Side-chain preferences of a nanobody against ribosome-binding factor A

A helical glutamate stood out at the modelled binding site on bacterial ribosome-binding factor A, since it both accepted hydrogen bonds from the starting nanobody and lay against its aromatic rings. Nearby, a methionine and a leucine in the target's loops offered a nonpolar patch. All structures and binding effects described here came from computation rather than measurement.

Target sequence: MAEGRRVKRYADLIKRVVSEVIEFKLNDPNKGMVTLTRVKVSPDLRIATIYYTVLGDEKQRAKTKEVLNRSRSFIRSEIKPFITSRWLPELRFFYDETMDYAERIDSLLKSIKNDADSEEE

Starting nanobody: QLQLVESGGGLVQAGGSLRLSCTASGSTFTAGWFRQGPGKEREFVAYISSSGGNTYYADSVKGRFTISRDNAKNTLYLQMNSLKSEDTAVYYCAAAAYLGGDFAFVWGKGTRVTVSS

Predicted structure:
């Protein structure tokens, strides 16, 4: 009846609280311009799979990955007051490849527009 | 709805300086500058944390550009010194904000910078 809604509500909670920790509590200069796009939670609520995107170049993407991976314990600790389940979920971070593709297409379209704007006529 | 408006672009001689501004219609968090040269993909320039305490620069602009912000004015700045012809581009600001309950990036329309040799 509501198992899917309970898991979805929990995923939404995780997305919100982890986003706030990353933005306001994680003070690593290499974290980058990161946002979370989706969270999946295992049925037993013990694993949160967190998808993210980064505005930046490939170097910044790599640095953000390193920051998130080494900061998992810190982020878990900071979200603990908001978690009502018996277990604090393990956090797994994955880059959202679908968002990278969309941004690449948008950038290409603007490049074509810029070339047209520079034509004399 | 949140809007970002860039200003300060123009024509400048190589070796010169320009200061770009990006004014937001509301509060923003992590923010940055990007640029797109003719026929190129948009590339990262710099970002600054929501508080202003942390900054990061692309290698191509390190030591020449400085990002800063004034949160009381909802304004992001890019001071560009020692400009080169390679810096010619449309410069865009982007900022993180809540949009309809989601945390997402919003883009400005861009301001054109032309560096003459």
């Amino acid at each position: 009846m509501a198992e899917g809604r309970r898991v979805k509500r929990y995923a939404d909670l995780i997305k919100r609280v982890v986003s706030e920790v990353i933005e306001f509590k994680l003070n690593d200069p290499n974290k980058g311009m990161v946002t979370l796009t989706r969270v999946k939670v295992s049925p037993d609520l013990r694993i949160a799979t967190i998808y993210y995107t980064v505005l930046g170049d490939e170097k910044q993407r790599a640095k953000t990955k390193e920051v998130l991976n080494r900061s998992r314990s810190f982020i878990r600790s900071e979200i603990k007051p908001f978690i009502t389940s018996r277990w604090l979920p393990e956090l797994r971070f994955f880059y959202d490849e679908t968002m990278d593709y969309a941004e690449r297409i948008d950038s290409l379209l603007k490049s074509i527009k810029n070339d047209a704007d520079s034509e004399e006529e | 709805q949140l809007q970002l408006v860039e200003s300060g672009g123009g024509l400048v001689q190589a070796g010169g300086s320009l200061r770009l501004s990006c004014t937001a219609s509301g509060s923003t968090f992590t923010a940055g500058w990007f640029r797109q040269g003719p026929g190129k993909e948009r590339e990262f320039v710099a970002y600054i944390s929501s508080s202003g305490g942390n900054t990061y620069y692309a290698d191509s602009v390190k030591g020449r550009f400085t990002i800063s912000r004034d949160n009381a004015k909802n304004t992001l700045y890019l001071q560009m010194n020692s400009l080169k012809s390679e810096d010619t581009a449309v410069y865009y600001c982007a900022a993180a904000a809540y949009l309809g309950g989601d945390f997402a990036f919003v883009w400005g329309k861009g301001t054109r910078v032309t560096v003459s040799s």

Residues were numbered sequentially along each chain, not by an antibody convention. Every substitution was made in the binder, and each design was built on and compared with the best so far, termed the incumbent.

The first design changed Ala31 to Trp and Tyr47 to His. Ala31 had grazed target Met33, while Tyr47 had hydrogen-bonded to the target backbone at Pro29 and Gly32 and rested on Gly32 and Met33. As a result of these substitutions, much predicted affinity was lost. Trp31 still only grazed Met33, and His47 kept only the Met33 contact, probably because its shorter side chain could not reach the loop backbone.

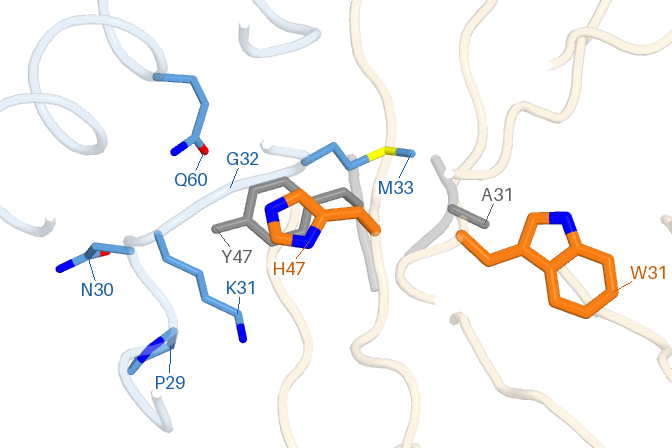
Tyr47 to His and Ala31 to Trp near target Pro29 to Met33 and Gln60, with old side chains gray, new ones orange and target residues blue. In every panel, a dashed line is a polar contact in that particular model; the discussion ignores those that don't recur across predictions.

The second design changed Phe103 to Met and Phe105 to Leu. The former ring had lain against target Glu23, the latter against Met33, Thr35 and Leu55. With both in place, predicted binding fell steeply. The binder could not be placed reliably, which suggested that nonpolar character alone did not replace one or both flat rings.

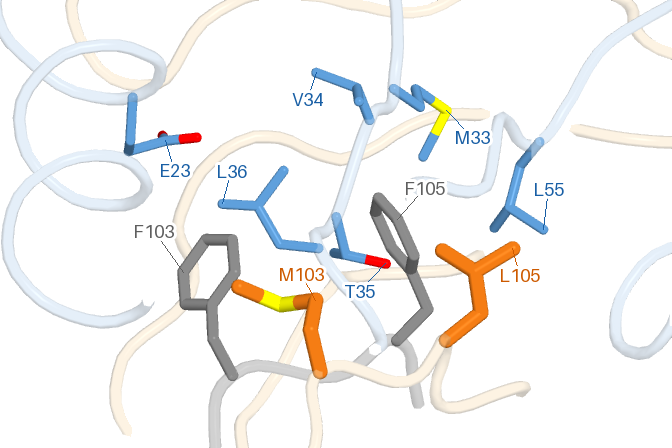
Phe105 to Leu and Phe103 to Met, superposed on the incumbent's pose, near target Glu23, Met33, Thr35 and Leu55.

The third design changed Tyr47 to Arg, again at the target's Gly32 loop, and Asn54 to Tyr, where the asparagine had touched target Pro29. The pair made for a worse predicted binder. In a shifted pose, Tyr54 met target Asn27, and Arg47 kept the hydrogen bond to Pro29 but not to Gly32. Its positive charge also lay near target Lys31, a possible source of repulsion.

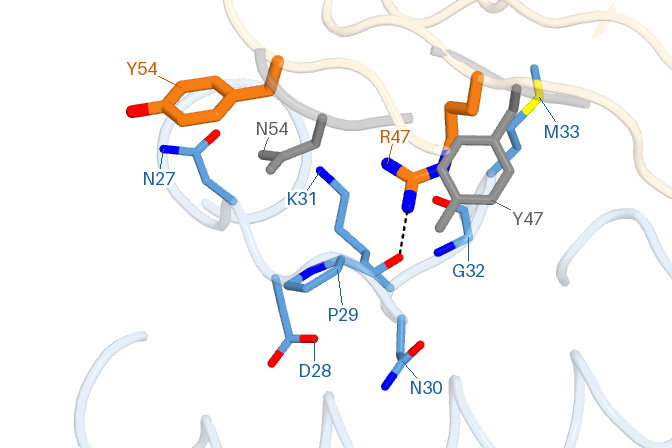
Tyr47 to Arg and Asn54 to Tyr beside the target loop from Asn27 to Met33.

The fourth design changed Ser50 to Lys and Phe103 to Asn. Both residues had engaged target Glu23, the serine by a hydrogen bond and the ring by packing. When these were applied, computed binding went down. Lys50 lay against target Glu23 and Phe24 and bonded to Glu23 through its backbone, but formed no salt bridge. The pose moved and Asn103 found no lasting partner, so the missing ring plausibly contributed.

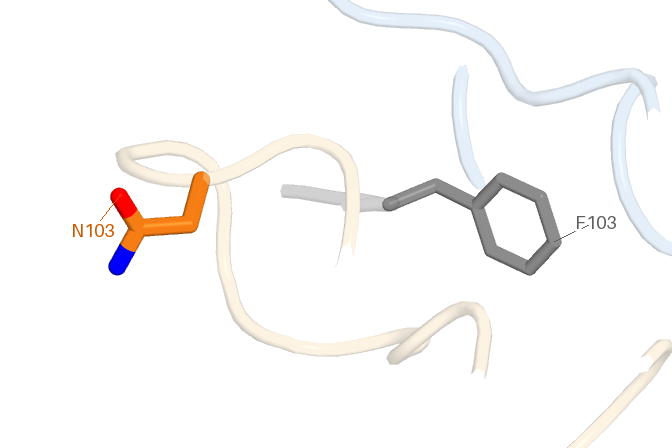
Phe103 to Asn, with the old binder superposed on the new pose and no target residue near enough to draw.

The fifth design changed Phe29 to Tyr and Phe103 to Trp. Both rings had touched target Glu23, and Phe29 also Phe24. Their joint effect was to strengthen the predicted interaction, and this design became the incumbent. Tyr29 kept the same partners, whereas Trp103 spread across target Ser19, Glu23 and Phe24. Broader coverage of the helix was a likely reason, although neither substitution was tested alone.

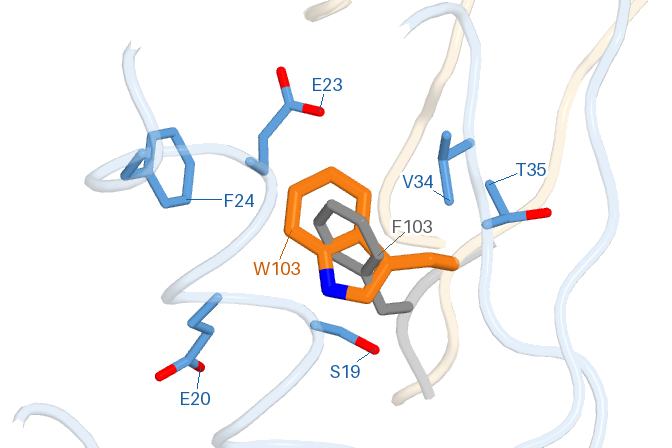
Phe103 to Trp among target Ser19, Glu20, Glu23, Phe24, Val34 and Thr35.

The sixth design changed Ser50 to Asn and Phe105 to Met. In the new incumbent, Ser50 only brushed target Glu23, while Phe105 sat against Met33, Val34, Thr35 and Leu55. Relative to that design, predicted affinity decreased greatly. No dependable pose emerged, perhaps because a flexible methionine filled this patch less well than a rigid ring.

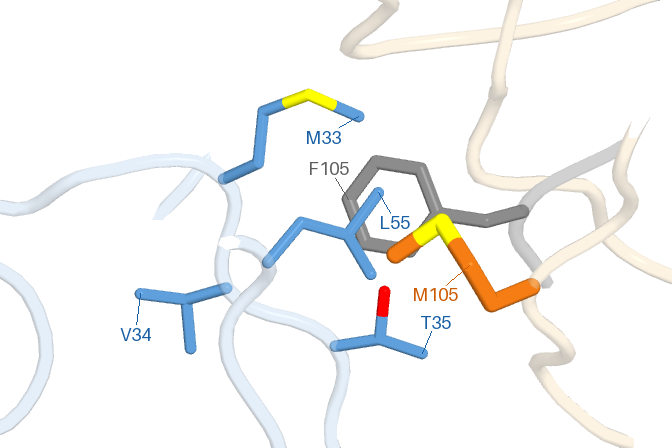
Phe105 to Met beside target Met33, Val34, Thr35 and Leu55.

The seventh design changed Tyr47 to Val and Ser50 to Thr. The tyrosine had bonded to the target's loop backbone and touched Gly32, Met33 and Gln60; the serine had skimmed Glu23. As a result, a large loss of affinity was predicted. Thr50 hydrogen-bonded to Glu23, but Val47 reached only Met33, and binder Trp103 left target Glu23 and Phe24. The added bond apparently could not offset these losses.

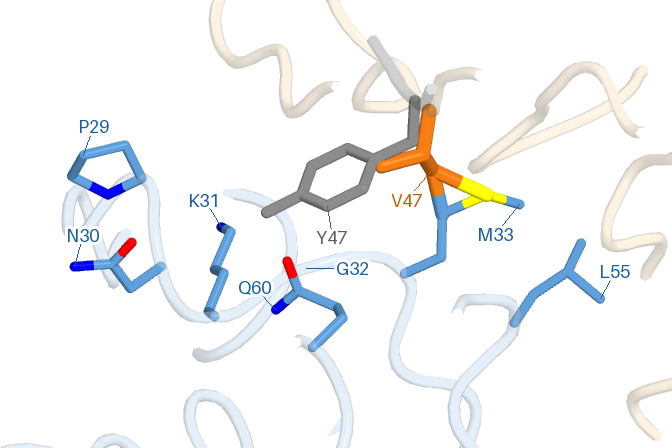
Tyr47 to Val near target Pro29 to Met33, Leu55 and Gln60.

The eighth design changed Tyr47 to Phe and Phe105 to Gly, at the positions facing the target's Gly32 loop and its Met33 and Leu55 patch, respectively. With these in place, modelled binding fell sharply. No trustworthy pose remained. Removing the tyrosine's hydrogen-bonding hydroxyl and deleting the whole side chain at 105 could each have been responsible.

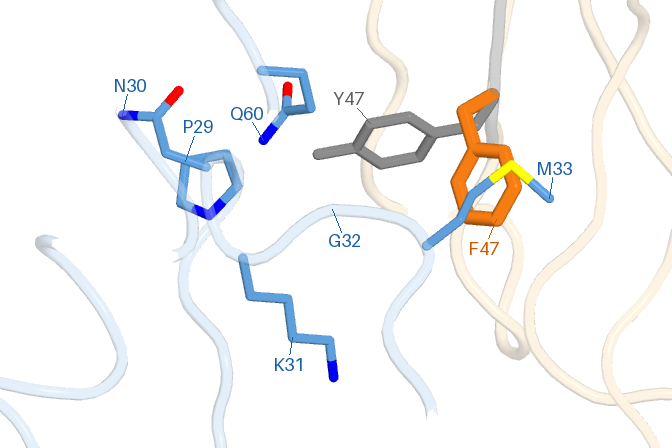
Tyr47 to Phe, superposed on the incumbent's pose, near target Pro29 to Met33 and Gln60.

The ninth design changed Thr30 to Asp and Asn54 to Asp. Thr30 had bonded to target Glu23 through both backbone and side chain and touched Met33, while Asn54 had rested on target Pro29. The two made for a far worse predicted binder. Its placement was uncertain, but a carboxylate at 30 would be expected to repel the glutamate that threonine had held.

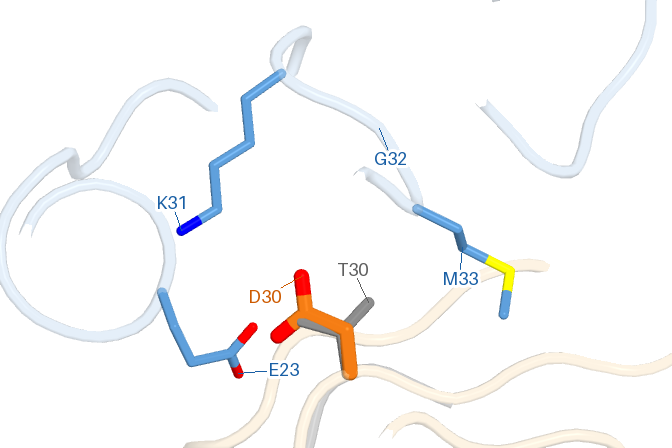
Thr30 to Asp, superposed on the incumbent's pose, near target Glu23, Lys31, Gly32 and Met33.

The tenth design changed Ala94 to Asp and Trp103 to Leu. Ala94 had lain at the edge of target Met33 and Leu55, and Trp103 across Ser19, Glu23 and Phe24. Once these were applied, computed binding went far down, leaving no reliable pose. A charge beside the nonpolar patch and reduced coverage of the helix were both plausible causes.

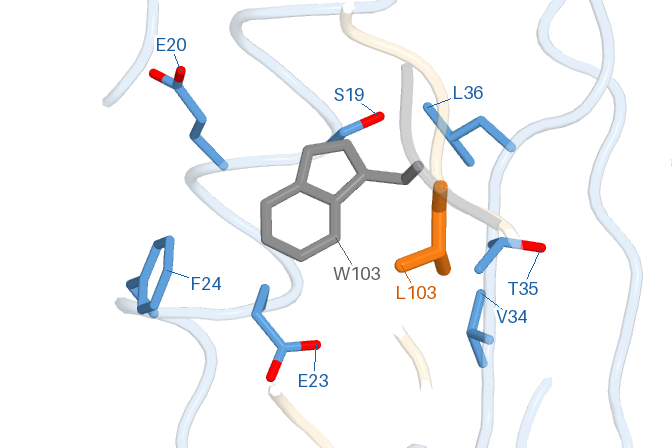
Trp103 to Leu, superposed on the incumbent's pose, near target Ser19, Glu23, Phe24 and Thr35.

The eleventh design changed Tyr29 to Phe and Thr30 to Ser. Tyr29 had covered target Glu23 and Phe24, and Thr30 had engaged Glu23 and Met33. Their effect was to weaken the predicted interaction. Phe29 kept its packing and Ser30 its hydrogen bonds, but serine, lacking a methyl group, no longer touched Met33. Binder Tyr47 also lost its bond to target Pro29. The methyl may have mattered, though the hydroxyl removed at 29 could not be excluded.

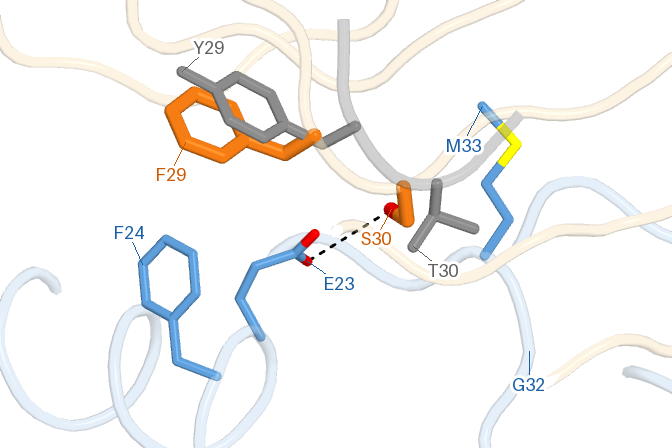
Thr30 to Ser and Tyr29 to Phe beside target Glu23, Phe24, Gly32 and Met33.

The twelfth design changed Thr28 to Ile and Ala31 to Ser. Thr28 had no persistent contact with the target, and Ala31 only a glancing one with its Met33. With the incumbent as reference, predicted affinity increased, and both substitutions were carried forward. The pose shifted, yet neither residue gained a partner, so the contacts did not explain the result.

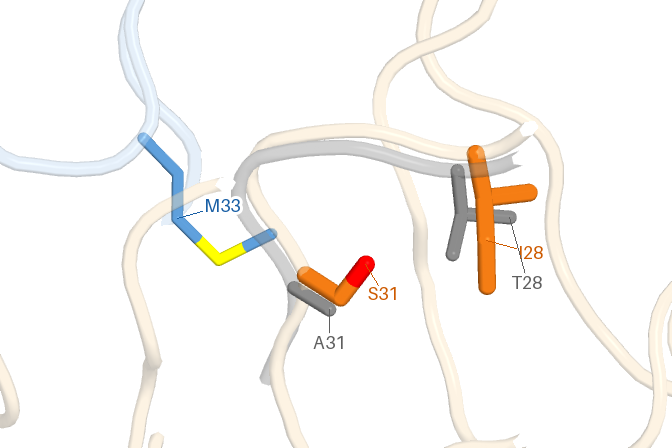
Ala31 to Ser and Thr28 to Ile with target Met33.

The thirteenth design changed Gly52 to Asp and Ala96 to His. Gly52 had lacked a stable partner, and Ala96 had scarcely reached target Glu23. As a result of the pair, predicted affinity was gained, and this design became the incumbent. Asp52 touched target Asn27, while His96 packed against and hydrogen-bonded to both Glu23 and Thr35. In the shifted pose, binder Gln36 and Gly39 reached the target helix bearing Ser107, Ser111 and Asp115, although some contacts with target Pro29 and Lys63 lapsed. The histidine bridge and wider interface probably outweighed those losses.

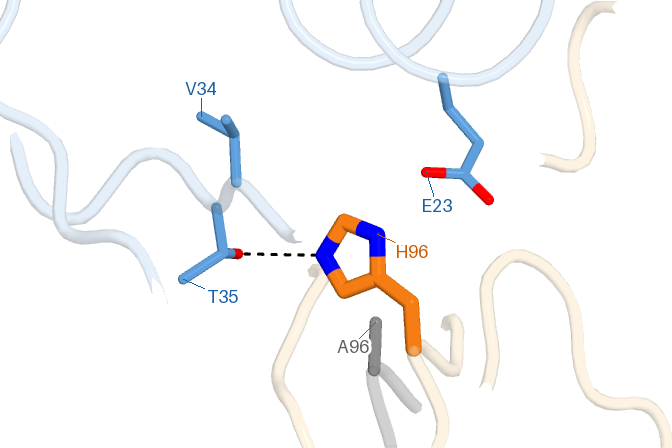
Ala96 to His beside target Glu23, Val34 and Thr35.

The fourteenth design changed Asp52 to Gly and His96 to Lys, replacing the partner of target Asn27 and the bridge between Glu23 and Thr35. With these in place, predicted binding fell. Gly52 made no lasting contact. Lys96 formed a salt bridge with Glu23 and bonded to the target's Val34 backbone, but lost the hydrogen bond to Thr35. The pose moved and contacts with the target's Ser107 helix vanished, which may have cost more than the charge pair supplied.

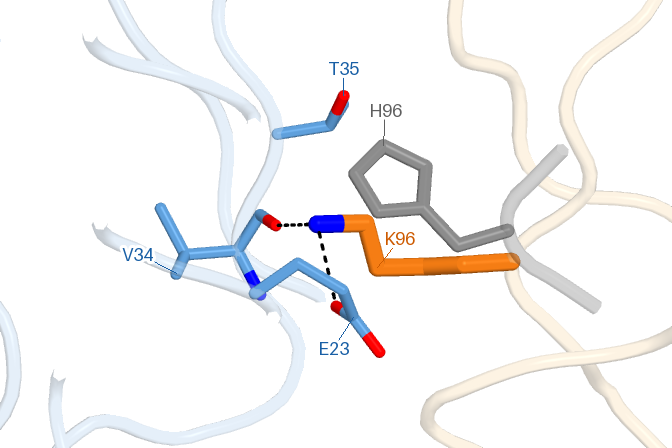
His96 to Lys beside target Glu23, Val34 and Thr35.

The fifteenth design changed Tyr29 to Ile and Ser49 to Phe. Tyr29 had lain on target Glu23 and Phe24, and Ser49 had grazed Lys31. Together they made for a worse binder in the model. Phe49 packed along target Asn27, Asp28, Pro29 and Lys31, and hydrogen bonds appeared elsewhere. However, Ile29 retained only Phe24 and the target's Ser107 helix was released, losses that seemingly dominated.

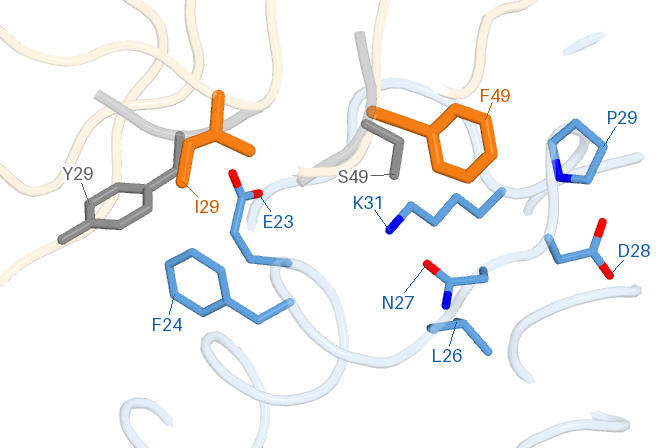
Ser49 to Phe and Tyr29 to Ile near target Glu23, Phe24, Asn27, Asp28, Pro29 and Lys31.

The sixteenth design changed His96 to Lys and Trp103 to Phe. His96 had linked target Glu23 and Thr35, while Trp103 had covered Ser19, Glu23 and Phe24 and bonded through its backbone to Thr35. When these were applied, computed binding went down. Phe103 kept those contacts and added target Glu20. Lys96 again paired with Glu23, and again the histidine's bond to Thr35 and the Ser107 helix contacts were lost. This recurrence implicated the lysine without isolating it.

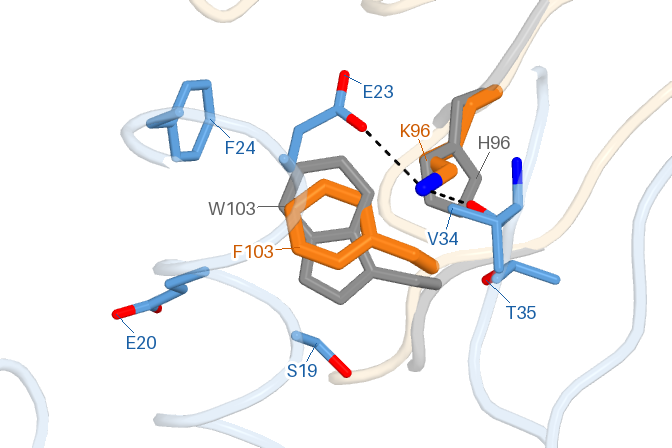
Trp103 to Phe and His96 to Lys among target Ser19, Glu20, Glu23, Phe24, Val34 and Thr35.

The thirteenth design was therefore the best overall, with a confidently modelled interface and far better predicted binding than the start. It carried Thr28 to Ile, Phe29 to Tyr, Ala31 to Ser, Gly52 to Asp, Ala96 to His and Phe103 to Trp.

Final nanobody: QLQLVESGGGLVQAGGSLRLSCTASGSIYTSGWFRQGPGKEREFVAYISSSDGNTYYADSVKGRFTISRDNAKNTLYLQMNSLKSEDTAVYYCAAHAYLGGDWAFVWGKGTRVTVSS

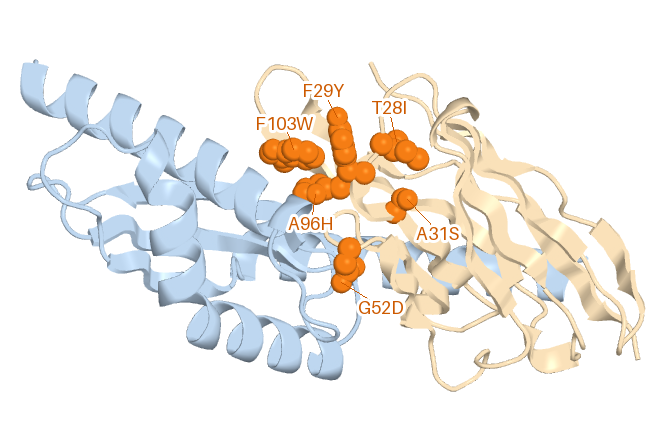
The whole final complex, with the target pale blue, the binder pale orange and side chains that differ from the start as orange spheres.

The predictions favored a binder that surrounded target Glu23 with hydrogen-bond donors, namely Thr30, Ser50 and His96, the last also reaching target Thr35. They favored broad rings, Tyr29 and Trp103, over the same helix, and Tyr47 to hold the target's loop backbone. The target's Met33 and Leu55 patch was best served by binder Phe105, accompanied by the unvaried Phe34 and Trp107, while binder Asp102 paired with target Lys15. Ile28, Ser31 and Asp52 belonged to favored pairs, though their own roles remained unclear.

Because substitutions always came in pairs, the choices to avoid were inferences. The predictions disfavored designs that gave up a ring at binder position 29, 103 or 105, replaced Tyr47 or Ser50, put an acid at 30 or 94, or exchanged His96 for lysine. Overall they favored aromatic packing with well-placed neutral donors over new contacts bought at the expense of existing ones.